The site on the avidin/streptavidin protein of Shewanella denitrificans posed a mixed chemical problem. A phenylalanine and several aliphatic side chains lay among loops rich in glycine, serine and asparagine, so a binder had to cover greasy surface while accommodating polar groups that would otherwise bond to water. The binder was a 124-residue nanobody. All structures and binding outcomes described here were predicted by computation, and none was measured.

Target sequence: MAMAQELTAMSAWVNQDGSTLYINSINAQGELTGSYINRAAGFACQNSPYPVNGWVFGTAISFSTKWLNSVESCNSITSWSGFYINTGGQGKISTLWQLVVNGSSSPSQILKGQDVFSQTSA

Starting nanobody: QVQLVESGGGLVQAGGSLTLSCVASGRTSSIGSMGWFRQAPGKEREFVAAIRLSNGKLNYADSVKGRFTISRDDAKNTVYLQMNSLKPEETAVYYCAALLPVLSDWTPENVEYWGQGTQVTVSS

Predicted structure:
């Protein structure tokens, strides 16, 4: 098959800011595990892995990280919701994300943005 | 929901020293870094110094390195700016500022909480 039709485990994805999503496993129920390394300029919690959990349903994908590891805490959670496509042999995951800092009390305090991930060699 | 209150400003001779304090109160869990900006008359606010509360990492503007020291007292939710060898051009209103935990870039646009400011005047 020249083109993939679905997301696969043991894969790596780099976004527009150089941040990397590693998808380690996707089970029969679509539960995703992995890790995320942030490299986005202007954000903290960079250059070390944070745990990722989420879901895959066909081309639909969601995943989240709690920004807590042995290196740094950013006292927040990011969730990405998006979709996988393959165009000309290039896999991409296009997402919208929301980030909530612990102690938020209004939806207007939720940070948001877009990340587009391109598949790379793991 | 976070209040930042500065103190310690005043009049000092060139070459002198001052210590500024900033006390944070309220929902302090939403603060990732605390620091200082200053604004001289007719100029834009400029970054001075900051400390990352999770790991103690320090950040200084080049113009103040070696003369200013930022420190903290976690028990009091307070940061201090020790200003030594002050120059007349450092006359400004000094503002305490705080960023959300997720941000690390010290621009005025990224500041979530501002203090009301304290005047520092350095006489020649």

Residues are numbered sequentially along each chain, without an antibody numbering scheme. Each candidate was made from and compared with the reference, meaning the best design up to that point.

## Candidate 1: Val102Leu

With Val102Leu in CDR3, the nanobody was predicted to bind more weakly than the starting design. Valine had rested against target Phe43 and Leu99 while its backbone hydrogen-bonded to that of target Ala44. The leucine variant could not be placed reliably on the target, so its contacts were unknown. Leucine is also hydrophobic but branches farther from the backbone, which may have made it a poorer fit. The edit was dropped.

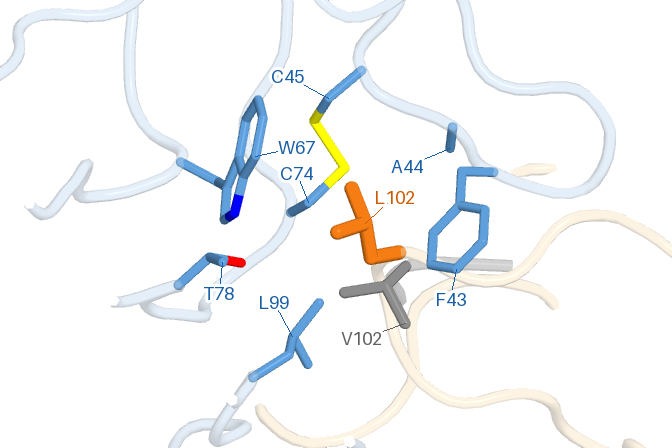
Binder edit Val102Leu, with the old side chain gray, the new one orange and target residues, including Phe43, Ala44 and Leu99, blue. These views use one predicted model apiece and draw its polar contacts as dashes; some don't hold up in repeat predictions, and the text doesn't count them.

## Candidate 2: Arg27Lys

Arg27Lys in CDR1 left the modelled interaction about the same. Arginine had formed hydrogen bonds to target Ser105 and the backbone of target Gly103, whereas lysine kept the positive charge but only grazed both residues. Those bonds apparently added little, perhaps because water could replace them. The reference kept its arginine.

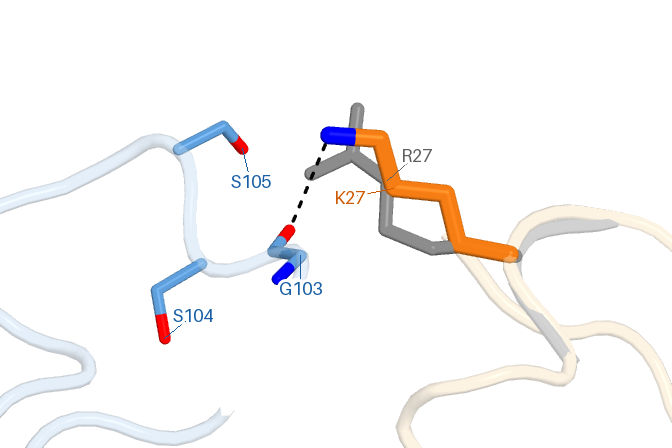
Arg27Lys beside target Gly103, Ser104 and Ser105.

## Candidate 3: Asp105Thr

The CDR3 edit Asp105Thr was computed to be neutral and was not kept. Aspartate had lain against target Gly42, which threonine scarcely reached. Neither that contact nor the negative charge seemed important here.

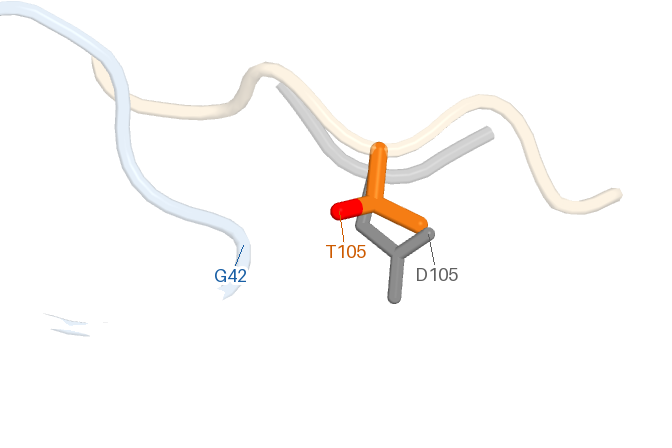
Asp105Thr next to target Gly42.

## Candidate 4: Ser30Gln

The modelled interaction became stronger with Ser30Gln in CDR1. The short serine had made only marginal contact with target Val101 and Asn102, while glutamine formed a hydrogen bond to the backbone of target Asn102. Its extra length probably carried a polar group across a gap that serine could not span. This candidate became the reference.

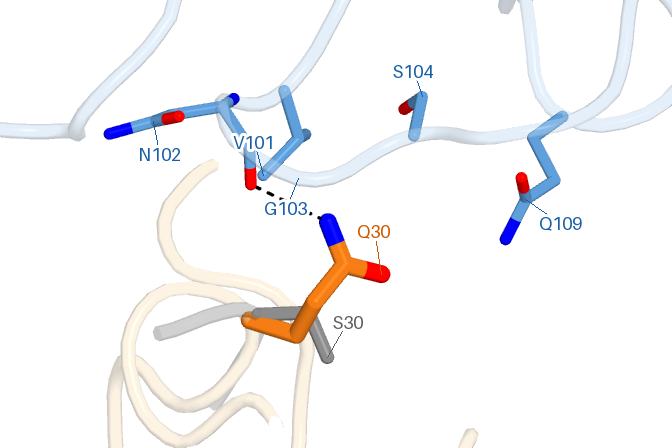
Ser30Gln with target Val101, Asn102, Gly103 and Gln109.

## Candidate 5: Leu100Phe+Leu103Trp

Leu100Phe+Leu103Trp placed two aromatic residues in CDR3, and the candidate was predicted to bind more tightly. Binder Leu100 had lacked any consistent contact, but phenylalanine lay against target Val101 and Gln109. At binder position 103, tryptophan retained leucine's contact with target Phe43 and extended to target Leu111. The broad rings plausibly buried more of the hydrophobic surface, although the gain could not be assigned to either edit alone.

Contacts also shifted elsewhere. Binder Gln1 gained hydrogen bonds to target Ser105 and Gln109, and binder Arg27 settled against target Ser105. Hydrogen bonds to the target backbone were lost between binder Arg27 and target Gly103, and from binder Ser29 and Gln30 to target Asn102. Both edits were carried forward.

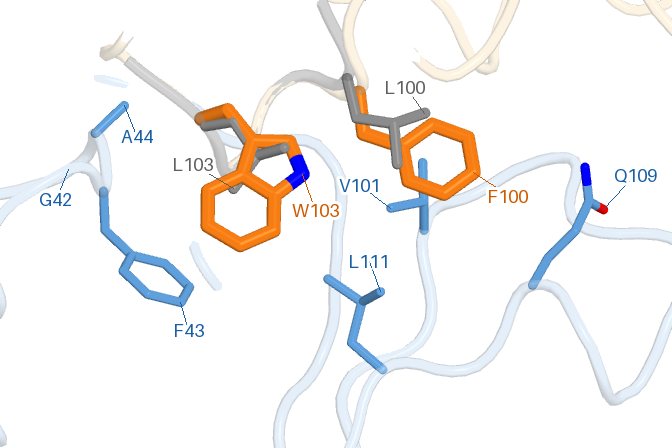
Leu100Phe+Leu103Trp among target Phe43, Val101, Gln109 and Leu111.

## Candidate 6: Gln30Ser+Val102Ala

Gln30Ser+Val102Ala was computed to be strongly unfavorable. In the reference, binder Gln30 now lay against target Gly103 and hydrogen-bonded to its backbone and to target Gln109. Serine gave up these contacts and merely brushed target Val101 and Asn102, and binder Gln1 also lost its bond to target Gln109. Alanine at binder position 102 kept the backbone bond to target Ala44 and touched target Phe43 and Leu99, though it had less nonpolar surface to bury than valine. Reversing the earlier glutamine edit probably contributed, but the two effects were not separated. Neither edit was retained.

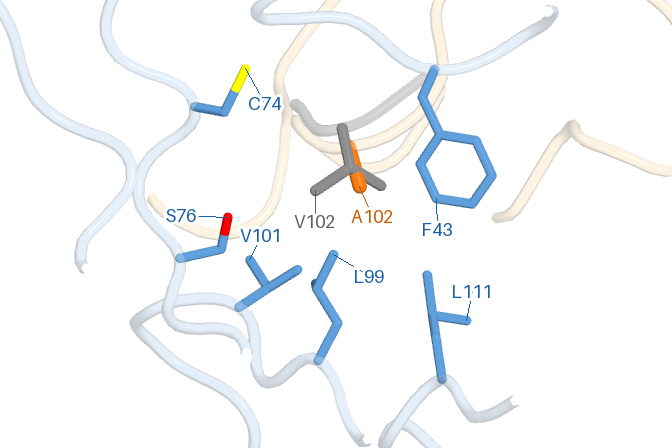
The Val102Ala edit with target Phe43, Leu99, Val101 and Leu111.

## Candidate 7: Ser104Asn

By the model, Ser104Asn in CDR3 left the nanobody about as likely to bind as the reference. Asparagine preserved the backbone-to-backbone hydrogen bond with target Gly42 and the contact with target Ala44. It lacked serine's additional bonds to the backbone of target Gly42 and Phe43, and binder Gln1 lost its bonds to target Ser105 and Gln109. The main chain therefore seemed to matter more than the hydroxyl at this position. Serine stayed.

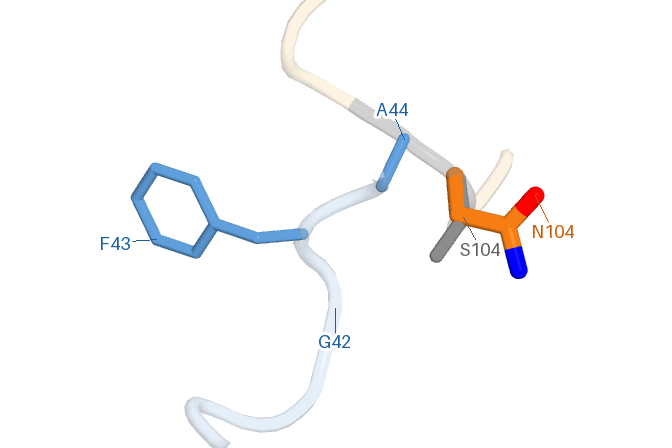
Ser104Asn along target Gly42, Phe43 and Ala44.

## Candidate 8: Pro101Leu

Pro101Leu in CDR3 made the modelled interaction much weaker and was discarded. Proline had nestled against target Cys74, Asn75 and Val101. Leucine kept only the first two contacts, and binder Gln1 again lost both hydrogen bonds. Since the same Gln1 loss had been tolerated in candidate 7, the likelier causes were the missing contact with target Val101 and the removal of proline's ring, which restricts the backbone and may have held CDR3 in shape.

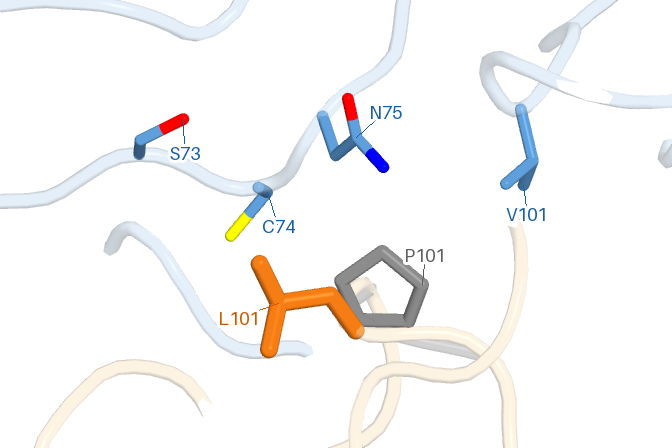
Pro101Leu near target Cys74, Asn75 and Val101.

## Candidate 9: Trp103Ile

The Trp103Ile candidate was predicted to bind more weakly. Isoleucine still met target Phe43 but did not reach target Leu111. Binder Val102 gained contact with target Phe43, while binder Gln1 lost its two hydrogen bonds and binder Arg27 parted from target Ser105. This single edit supported a role for tryptophan itself, whose large ring spanned two hydrophobic target residues where leucine and isoleucine each met one. Tryptophan remained in the reference.

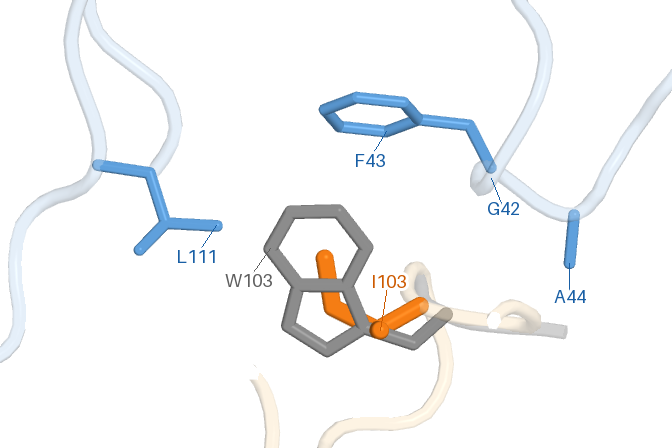
Trp103Ile with target Gly42, Phe43, Ala44 and Leu111.

## Candidate 10: Asp105Tyr

Predicted binding was essentially unchanged by Asp105Tyr. Like aspartate in the current reference, tyrosine touched target Gly42 and shared a backbone hydrogen bond with it. It added contact with target Ala41, while binder Pro101 lost contact with target Asn75. Together with the threonine result, this suggested a position with little preference for size or charge. The edit was not adopted.

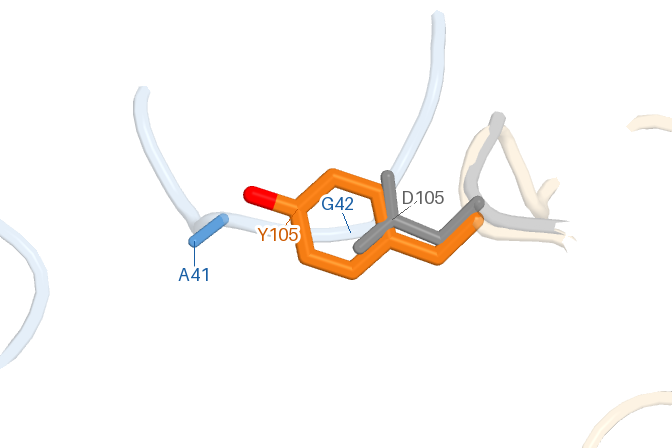
Asp105Tyr beside target Ala41 and Gly42.

## Candidate 11: Gln30Ser+Val102Gly

With Gln30Ser+Val102Gly, the nanobody was far less likely to bind, by the model. No dependable arrangement of the complex emerged, so it was unclear what became of the contacts of binder Gln30 with target Gly103 and Gln109, or of binder Val102 with target Ala44 and Leu99. Glycine removes the side chain and loosens the backbone, which could have compounded the loss of glutamine. The individual contributions were unresolved, and both edits were dropped.

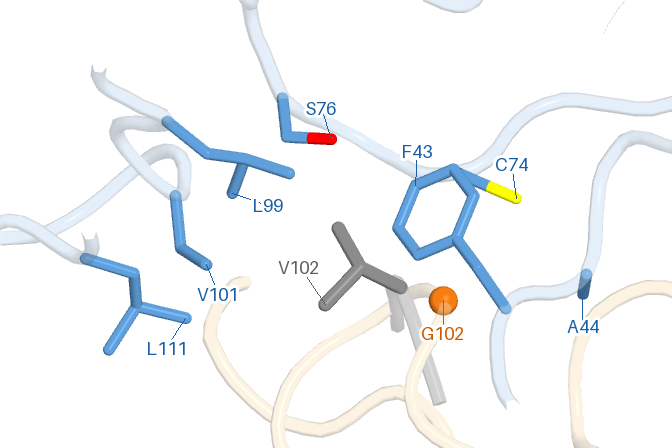
The Val102Gly edit among target Phe43, Ala44, Leu99 and Leu111.

## Candidate 12: Val102Phe

Val102Phe was computed to be favorable and gave the new reference. Valine had contacted target Leu99, whereas phenylalanine engaged target Phe43, Leu99 and Leu111 together and preserved the backbone bond to target Ala44. The gain came despite the loss of both hydrogen bonds from binder Gln1.

Size alone was an unlikely explanation, because leucine at this position had weakened predicted binding. A flat aromatic ring may have suited this hydrophobic cluster better than a branched chain, although leucine had been tried before the neighboring aromatic residues were present.

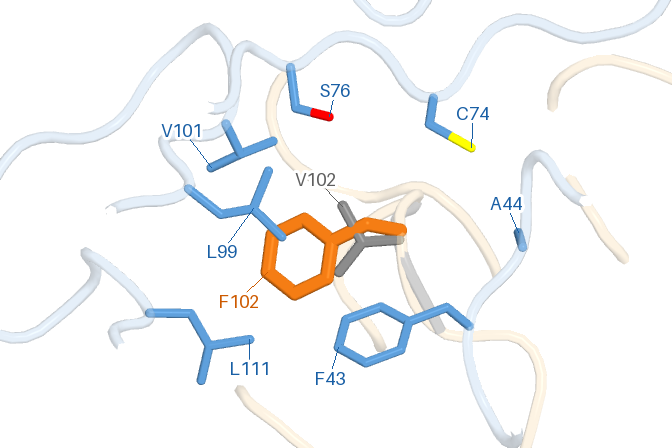
Val102Phe with target Phe43, Ala44, Leu99 and Leu111.

## Candidate 13: Arg27Thr

The modelled interaction held steady with Arg27Thr. Arginine's contact with target Ser105 disappeared, and threonine only skimmed target Gly103. The lysine edit had preserved the positive charge, and this result suggested that the charge too was dispensable. The reference was unchanged.

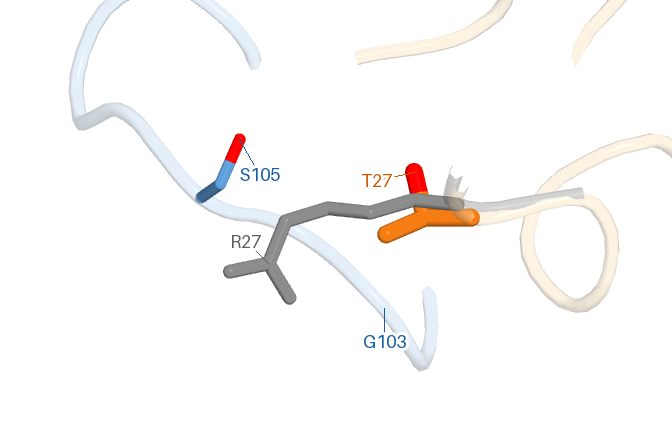
Arg27Thr near target Gly103 and Ser105.

## Candidate 14: Ser29Tyr+Glu112Arg

Ser29Tyr+Glu112Arg, pairing a CDR1 edit with one in CDR3, was predicted to bind much more weakly. Tyrosine kept the hydrogen bond from the binder backbone to target Asn75 and added contacts with target Asn102 and Gly103. At binder position 112, arginine made only glancing contact with target Gln109, as glutamate had. Binder Tyr113 lost its hydrogen bond to target Gln109, and binder Arg27 exchanged its contact with target Ser105 for a bond to the backbone of target Gly103.

These changes did not readily explain so large a decline. Crowding by tyrosine and the charge reversal were both possible causes, but neither was tested alone. Neither edit was kept.

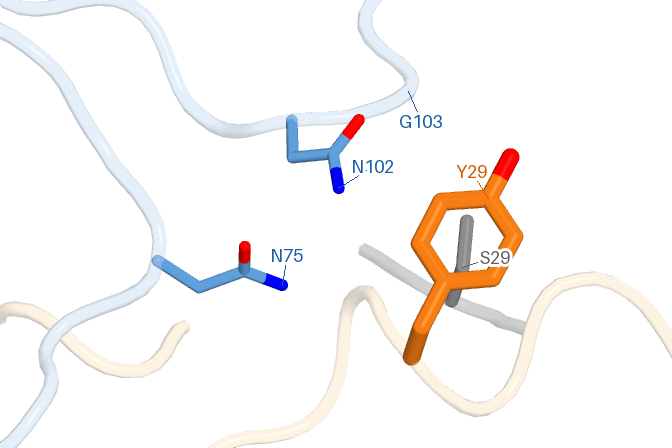
The Ser29Tyr edit beside target Asn75, Asn102 and Gly103.

## Candidate 15: Ser104Lys

Ser104Lys made no appreciable difference to predicted binding and was not carried forward. Lysine maintained the backbone bond with target Gly42 and lay against target Phe43 and Ala44, while serine's additional hydrogen bonds were lost. As with asparagine, the preserved main-chain pairing probably accounted for the tolerance.

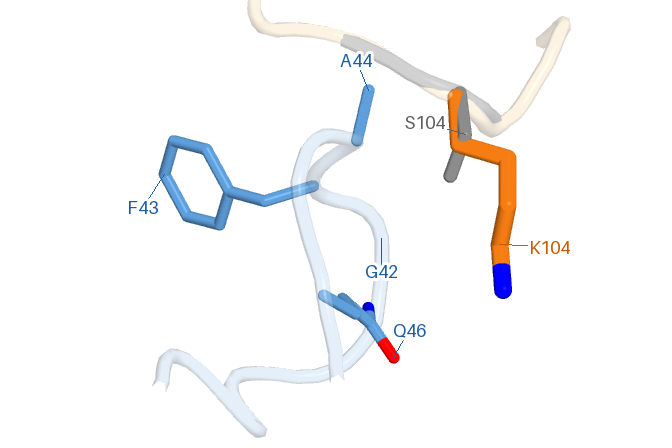
Ser104Lys alongside target Gly42, Phe43, Ala44 and Gln46.

## The final design and what the target favored

The best design was candidate 12, which carried Ser30Gln+Leu100Phe+Val102Phe+Leu103Trp. It was predicted to bind far more tightly than the starting nanobody, and its interface was modelled with confidence.

Final nanobody: QVQLVESGGGLVQAGGSLTLSCVASGRTSQIGSMGWFRQAPGKEREFVAAIRLSNGKLNYADSVKGRFTISRDDAKNTVYLQMNSLKPEETAVYYCAALFPFWSDWTPENVEYWGQGTQVTVSS

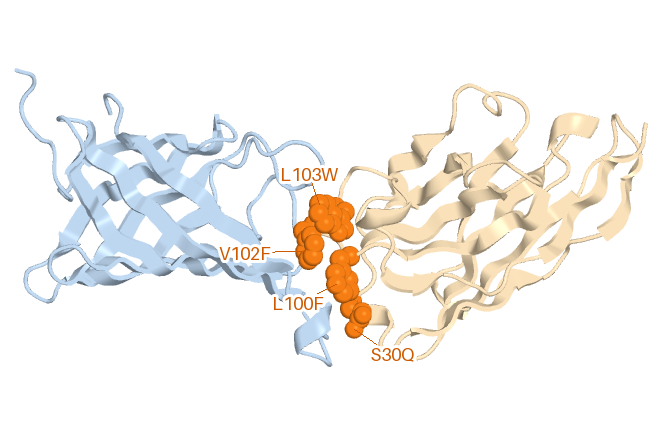
The final complex, with the target pale blue, the binder pale orange and side chains that differ from the start shown as orange spheres.

The predictions favored a run of ring-bearing residues in CDR3 over the target's hydrophobic surface. Binder Phe102 and Trp103 together covered target Phe43, Leu99 and Leu111, and binder Pro101 fitted against target Cys74, Asn75 and Val101. Binder Phe100 extended the patch to target Val101 and Gln109, although its separate contribution was never established.

Around this core, the predictions favored the long polar side chain of glutamine at binder position 30, which reached target Gln109 and the backbone of target Gly103. Binder positions 102, 104 and 105 paired their backbones with target Ala44 or Gly42. The salt bridge from binder Arg52 to target Glu72 persisted but was not tested, and binder positions 27, 104 and 105 tolerated every replacement tried without a clear gain.

The predictions argued against leucine at binder position 101 or 102 and isoleucine at 103. They also disfavored shrinking positions 30 and 102 together, and combining tyrosine at 29 with arginine at 112. Overall, they favored aromatic coverage of the hydrophobic cluster, with the proline and the backbone hydrogen bonds left intact.